# Mutating a minibinder against a lactose-specific enzyme IIA

The target was the lactose-specific phosphotransferase enzyme IIA component from Bacillota.

Target sequence: MEGLEFICFKIISSAGIAKSSYIKAIQCAKKGDFEKSRDLIIEGKNQFMEAHRVHLELINKEVTTGNVEVNLLLVHAEDQLISTQTCRMIAEEVIECYERIIELEKKI

Starting binder: SPAEVVLDLYRSESSDPLDAVLAFQEISDQLLLMGIRLGDDDAVRQLRSLVDEVLAQAPDSPALREAAEETENSPAYRVLAARLQ

Predicted structure:
């Protein structure tokens, strides 16, 4: 079984990659490239699903060993899951805002 | 209910197919942690209901079924479900 620290770094890495995709999606929407923006949101969602799968592995380890030491790395990894969910929600709202703005600009 | 949230997303024509899977993962993780770390038996009952309803009512989503089966077959789920006995 992989070590706890390695599992935590996998969660942090997957969540970070998802956040990067969400931020890039906002930048694409800002330029009016909504097809690429949508693709980047989907990429981020897929990477985040992987972070959740790794997190289930951690939960299983906690149950089967009865001894998973809570430390700052574990807290950070689980905070990244929540932070990345928030980032996705905000990115989707901001992208919708750009869609509306660009549609209004066409009517001027 | 947790199952209604997930299944409403599954049935929505306007939502991204992944939204139901993400909702299942987010809710099931929370219920698992409440069961394990807080000893919350109501959370475990909600988790069992969520898994059972998704497996029964989402036959056409391989990704959602796979997520629910992964949870159902997990050691964490089996330990928690056995405690409800």
């Amino acid at each position: 079984m992989e070590g706890l620290e390695f599992i935590c770094f996998k969660i942090i890495s997957s969540a970070g990659i998802a956040k990067s995709s969400y931020i890039k999606a906002i930048q694409c929407a800002k330029k009016g490239d909504f097809e690429k923006s949508r693709d980047l949101i989907i990429e981020g969602k897929n990477q985040f699903m992987e972070a959740h799968r790794v997190h289930l592995e951690l939960i299983n380890k906690e149950v089967t060993t009865g001894n998973v030491e809570v430390n700052l790395l574990l807290v950070h990894a689980e905070d990244q899951l929540i932070s990345t969910q928030t980032c996705r929600m905000i990115a989707e709202e901001v992208i919708e805002c750009y869609e509306r703005i660009i549609e209004l600009e066409k009517k001027i | 209910s947790p199952a209604e949230v997930v299944l409403d997303l599954y049935r929505s024509e306007s939502s991204d197919p992944l939204d139901a899977v993400l909702a299942f993962q987010e809710i099931s993780d929370q219920l698992l942690l409440m069961g394990i770390r807080l000893g919350d038996d109501d959370a475990v009952r909600q988790l069992r209901s969520l898994v059972d309803e998704v497996l029964a009512q989402a036959p056409d989503s391989p990704a959602l079924r796979e997520a629910a089966e992964e949870t159902e077959n997990s050691p964490a789920y089996r330990v928690l479900a056995a405690r409800l006995q």

All structures and binding effects described here were predicted by computation, not measured.

1. Binding was evaluated for Leu18→Arg, Asp19→Phe and Thr71→Lys, which together were predicted to hurt it greatly. The variant could not be placed reliably on the target. In the starting template, Leu18 lay against target Lys45 and Met49, Asp19 formed a salt bridge with that lysine, and Thr71 made no steady contact. Removing an acid and adding a positive charge beside the lysine may have contributed.

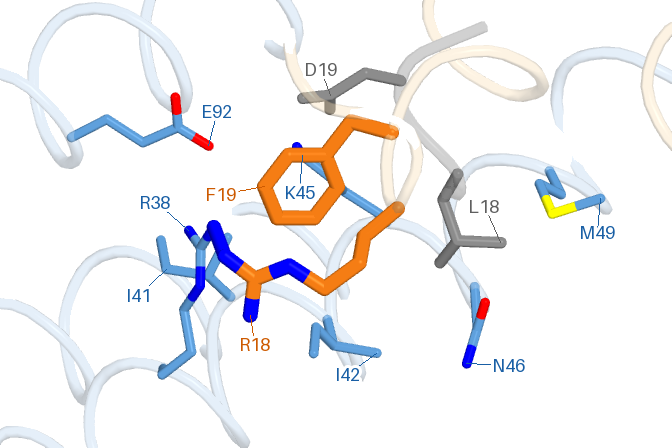
Asp19→Phe and Leu18→Arg near target Lys45, Met49 and Glu92, with old side chains gray, new ones orange and target residues blue. The close-ups each come from a single predicted structure, whose polar contacts are dashed; the discussion ignores those that don't recur across predictions.

2. Introducing Gln25→Gly into the binder decreased its predicted affinity. The glutamine had hydrogen-bonded to the backbone of target Met49 and rested against that residue and His52. Glycine only grazed the histidine, and its flexibility may also have weakened the binder's helix 2.

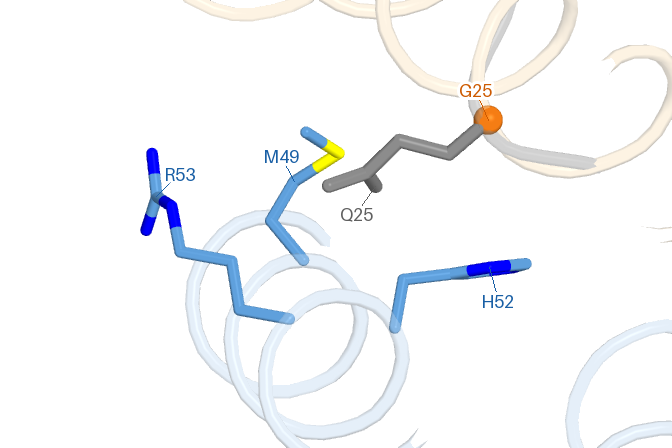
Gln25→Gly beside target Met49, His52 and Arg53.

3. Glu26→Leu, Leu32→Val and Arg37→Glu were together predicted to be highly detrimental, and no dependable complex emerged. In the template, Glu26 paired with target Arg88, Leu32 touched target Ile59, and Arg37 bridged target Glu62 and Glu78. The mutations removed the charges behind these salt bridges and probably set an acid against acids, although their effects could not be separated.

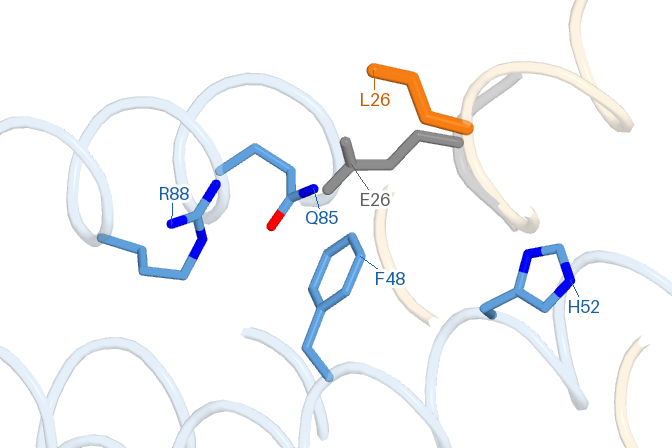
Glu26→Leu beside target His52, Gln85 and Arg88.

4. The complex bearing Asp29→Gln, Pro75→Tyr and Ala76→Leu was predicted to be far looser, and its arrangement was uncertain. Binder Asp29 had hydrogen-bonded to target His52 and His55. On binder helix 5, Pro75 had met target Asn60 and Thr64, while Ala76 nestled among target Ile59, Asn60 and Val63. Larger side chains may have crowded this close approach.

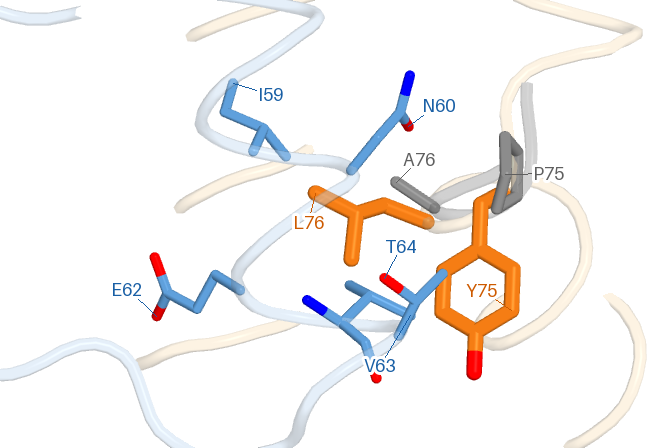
Pro75→Tyr and Ala76→Leu, overlaid on the template's pose, near target Asn60, Val63 and Thr64.

5. Evaluated alone, Pro75→Met neither helped nor hurt predicted binding. Methionine kept the contact with target Thr64 but lost Asn60, and a few contacts shifted elsewhere. The proline ring therefore seemed dispensable, but the template was left as it was.

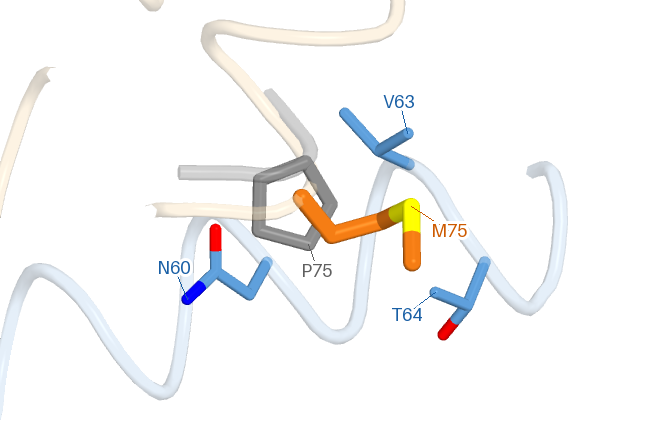
Pro75→Met beside target Asn60, Val63 and Thr64.

6. Introducing Leu18→Tyr lowered the computed affinity. Tyrosine reached target Ile42 and Asn46 as well as Lys45 and Met49. Farther away, however, binder Arg37 lost its salt bridge to target Glu78, and binder Ala76 left target Ile59. The large ring may have gained local contact at the expense of the overall fit.

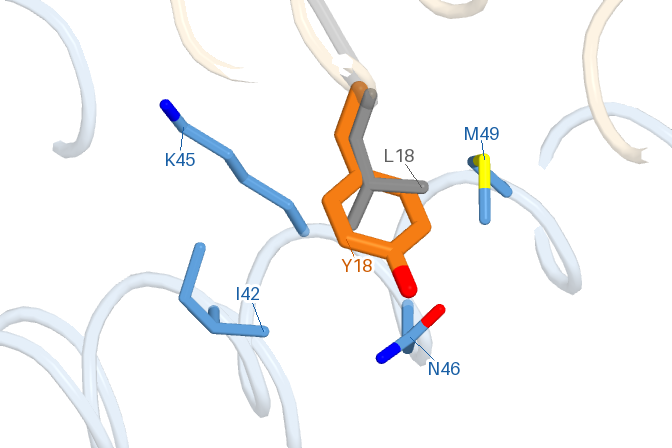
Leu18→Tyr among target Ile42, Lys45, Asn46 and Met49.

7. Ala76→His was predicted to be strongly detrimental, leaving no reliable bound arrangement. Alanine had fitted against target Ile59, Asn60 and Val63 while its backbone hydrogen-bonded to the asparagine. Where a backbone comes this close, there is probably little room for an imidazole ring.

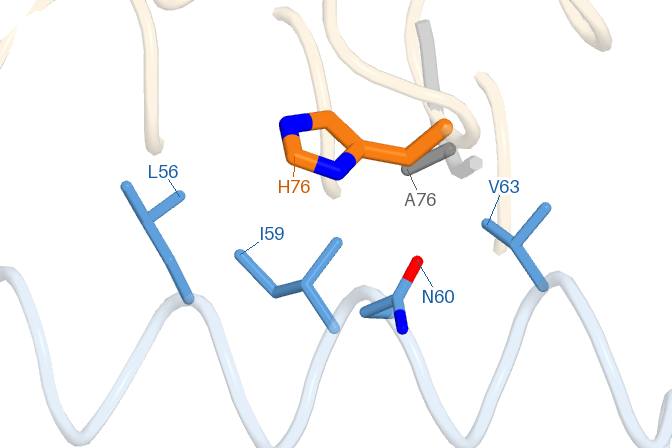
Ala76→His beside target Ile59, Asn60 and Val63.

8. With Leu18→Ala, Gln25→Ala and Ala82→Lys, the modelled complex was looser than the template's. Binder Ala18 lost steady contact, and Ala25 still touched target Met49 and His52 but could not supply glutamine's hydrogen bond. Binder position 82 had no steady contact before or after, so the two truncations seemed the likelier causes.

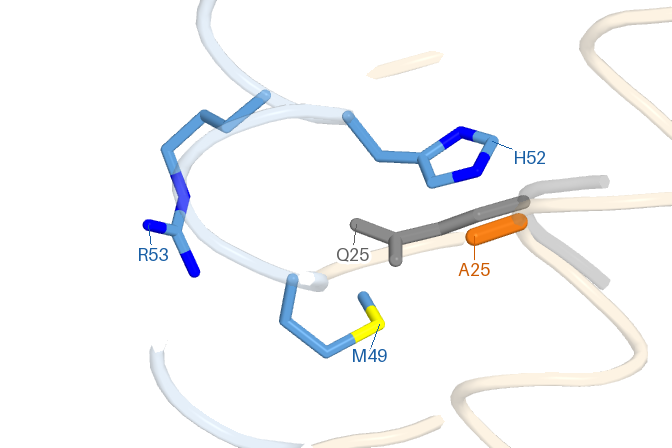
Gln25→Ala beside target Met49, His52 and Arg53.

9. Binding was evaluated for Val21→Lys, Ile36→Met and Val79→Ile, which were predicted to hurt it severely. All three positions kept their target partners: Met49 for the first, Glu62 and Val63 for the second, and Val63 for the third. The new methionine even added target Ile59, so local contacts did not explain the result. Elsewhere, binder Gln25 lost its hold on target Met49 and binder Glu70 its salt bridge to target Arg53, suggesting a disturbed fit.

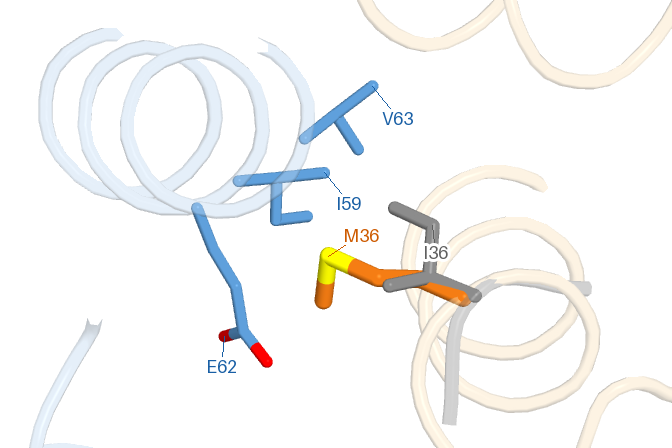
Ile36→Met beside target Ile59, Glu62 and Val63.

10. Introducing Leu18→Pro, Glu70→Leu and Thr71→Val increased predicted affinity, and this variant became the template. Proline touched target Lys45 but, in this model, not Met49. On binder helix 4, Leu70 gave up the salt bridge to target Arg53 while still contacting that residue and Leu56, and the new valine brushed the same target leucine. A more nonpolar surface there may have helped, but no mutation was tested alone.

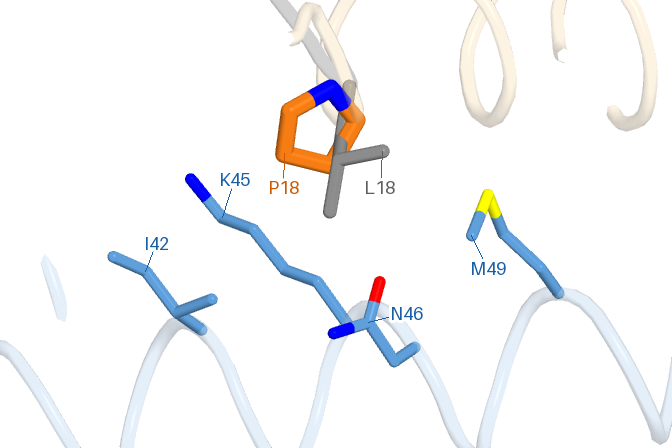
Leu18→Pro beside target Lys45 and Met49.

11. Relative to the new template, Val21→Met, Gln25→Leu and Pro75→Ser were predicted to be very detrimental. Binder Met21 still met target Met49, but Leu25 lost both packing and hydrogen bonding to it, keeping only target His52. The serine merely skimmed target Asn60, Val63 and Thor64, and binder Asp29 lost its hydrogen bond to target His52. New packing elsewhere apparently did not compensate.

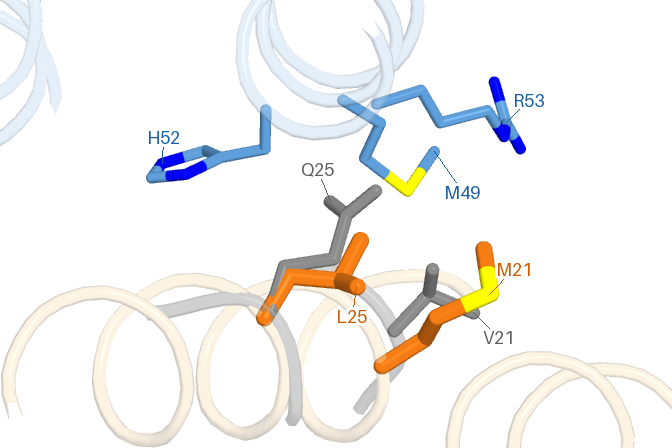
Gln25→Leu and Val21→Met near target Met49 and His52.

12. The complex bearing Leu22→Glu was expected to be much looser and could not be modelled with confidence. Leucine had sat against target Lys45, Phe48 and Met49. Despite the nearby lysine, pressing a carboxylate against two nonpolar side chains probably cost too much in lost hydration.

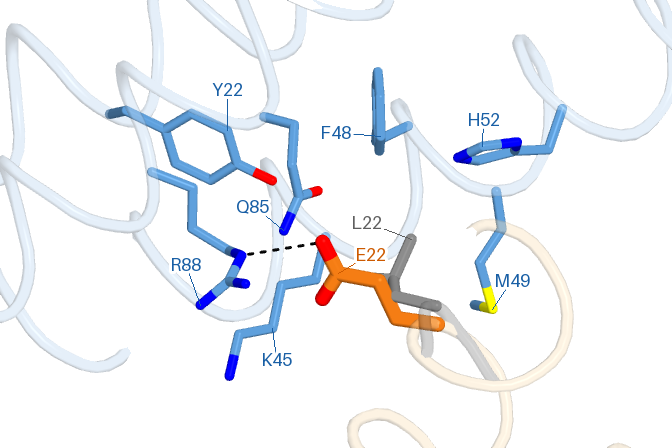
Leu22→Glu among target Lys45, Phe48 and Met49.

13. Evaluated together, Glu26→Phe, Ala76→Glu and Val79→Lys hurt predicted binding greatly, and no clear binding mode remained. Binder Glu26 had made polar bonds to target Gln85 and Arg88, which phenylalanine cannot reproduce. Binder Ala76 and Val79 had both covered target Val63, a nonpolar spot probably ill suited to long, charged side chains.

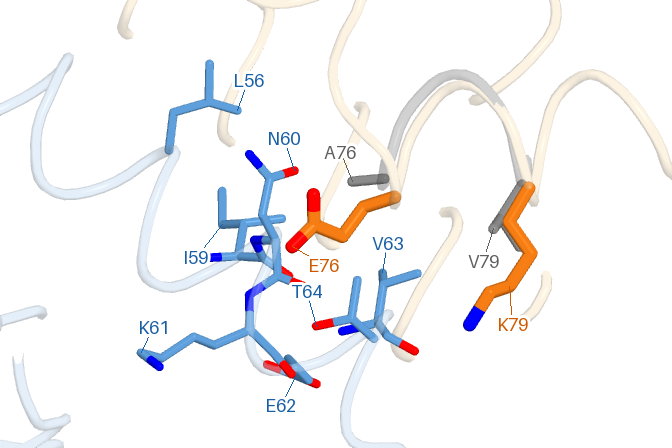
Ala76→Glu and Val79→Lys, overlaid on the template's pose, near target Asn60 and Val63.

14. Introducing Glu26→Asn reduced predicted affinity. Glutamate had leaned on target His52 and Gln85, hydrogen-bonded to the latter and formed a salt bridge with target Arg88. Asparagine made only faint contact with the histidine, suggesting that reach, charge or both mattered here.

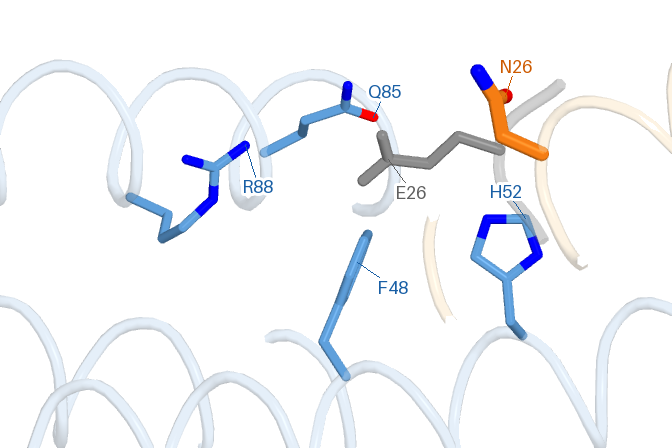
Glu26→Asn beside target His52, Gln85 and Arg88.

15. Asp29→Gln on its own was predicted to be beneficial and was carried into the template. Glutamine kept the hydrogen bonds to target His52 and His55, added one to the His52 backbone, and extended its packing from His55 to His52 and Ile59. Its extra length probably allowed this. The same mutation had appeared in variant 4, where its companions apparently masked its value.

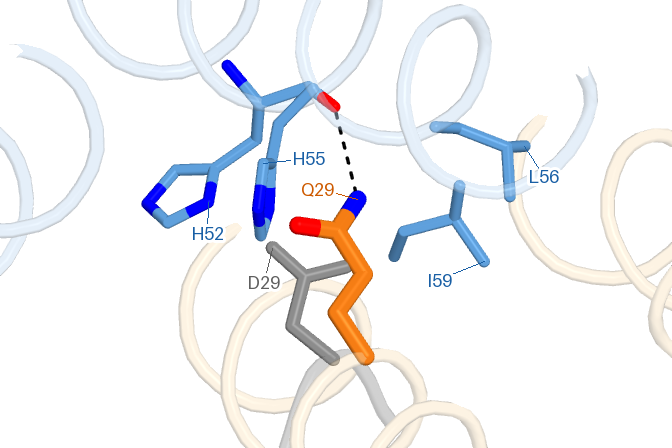
Asp29→Gln beside target His52, His55 and Ile59.

16. With the reversion Pro18→Leu, the complex was predicted to be about as tight as the template's, and proline stayed. Both residues contacted target Lys45 and Met49 in this background. Their similarity suggested that the gain in variant 10 owed more to binder positions 70 and 71, singly or together.

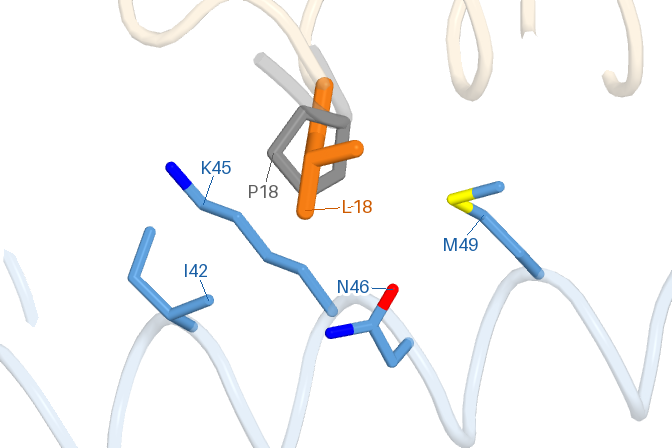
Pro18→Leu beside target Lys45 and Met49.

17. Binding was evaluated for Gln25→Met, Gln29→Glu and Ala82→Glu, which were predicted to hurt it. The methionine lay against target His52 and Leu56 and no longer engaged Met49. Binder Glu29 still bonded to both target histidines but, lacking an amide donor, lost the bond to the His52 backbone. Binder Glu82 made no steady contact. Losing hydrogen bonds to the target's backbone was a plausible cause.

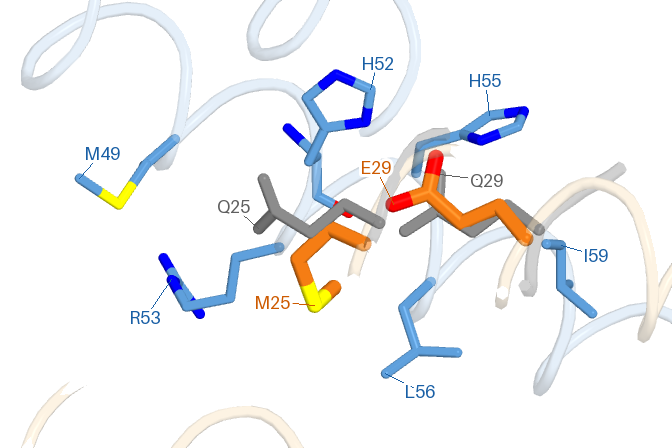
Gln29→Glu and Gln25→Met near target Met49, His52, His55 and Leu56.

The best design was variant 15, which carried Leu18→Pro, Asp29→Gln, Glu70→Leu and Thr71→Val. It was predicted to bind far better than the starting binder, with a confidently modelled interface.

Final binder: SPAEVVLDLYRSESSDPPDAVLAFQEISQQLLLMGIRLGDDDAVRQLRSLVDEVLAQAPDSPALREAAELVENSPAYRVLAARLQ

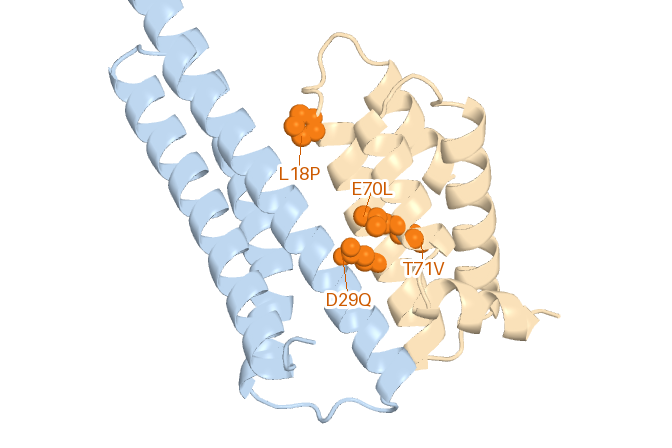
The whole final complex, with the target pale blue, the binder pale orange and side chains that differ from the start as orange spheres.

Against this target, the predictions favored an interface carried by binder helices 2 and 5. On helix 2, they favored nonpolar Leu22 against target Phe48 and Met49, glutamines at binder positions 25 and 29 to reach the target's backbone, and Glu26 toward target Gln85 and Arg88, although that salt bridge was absent from the final model. Complementary charges flanked this core, with binder Asp19 facing target Lys45 and binder Arg37 facing target Glu62 and Glu78. Proline or leucine served at binder position 18.

They also favored a small residue at binder position 76, and the best design kept nonpolar Leu32, Leu33, Ile36 and Val79 over target Ile59 and Val63. Nonpolar residues at binder positions 70 and 71 accompanied a gain, though neither made a steady contact in the final model. The changes to avoid in the binder were bulk at 76, tyrosine at 18, an acid at 22, a short neutral side chain at 26 and loss of the amide at 25.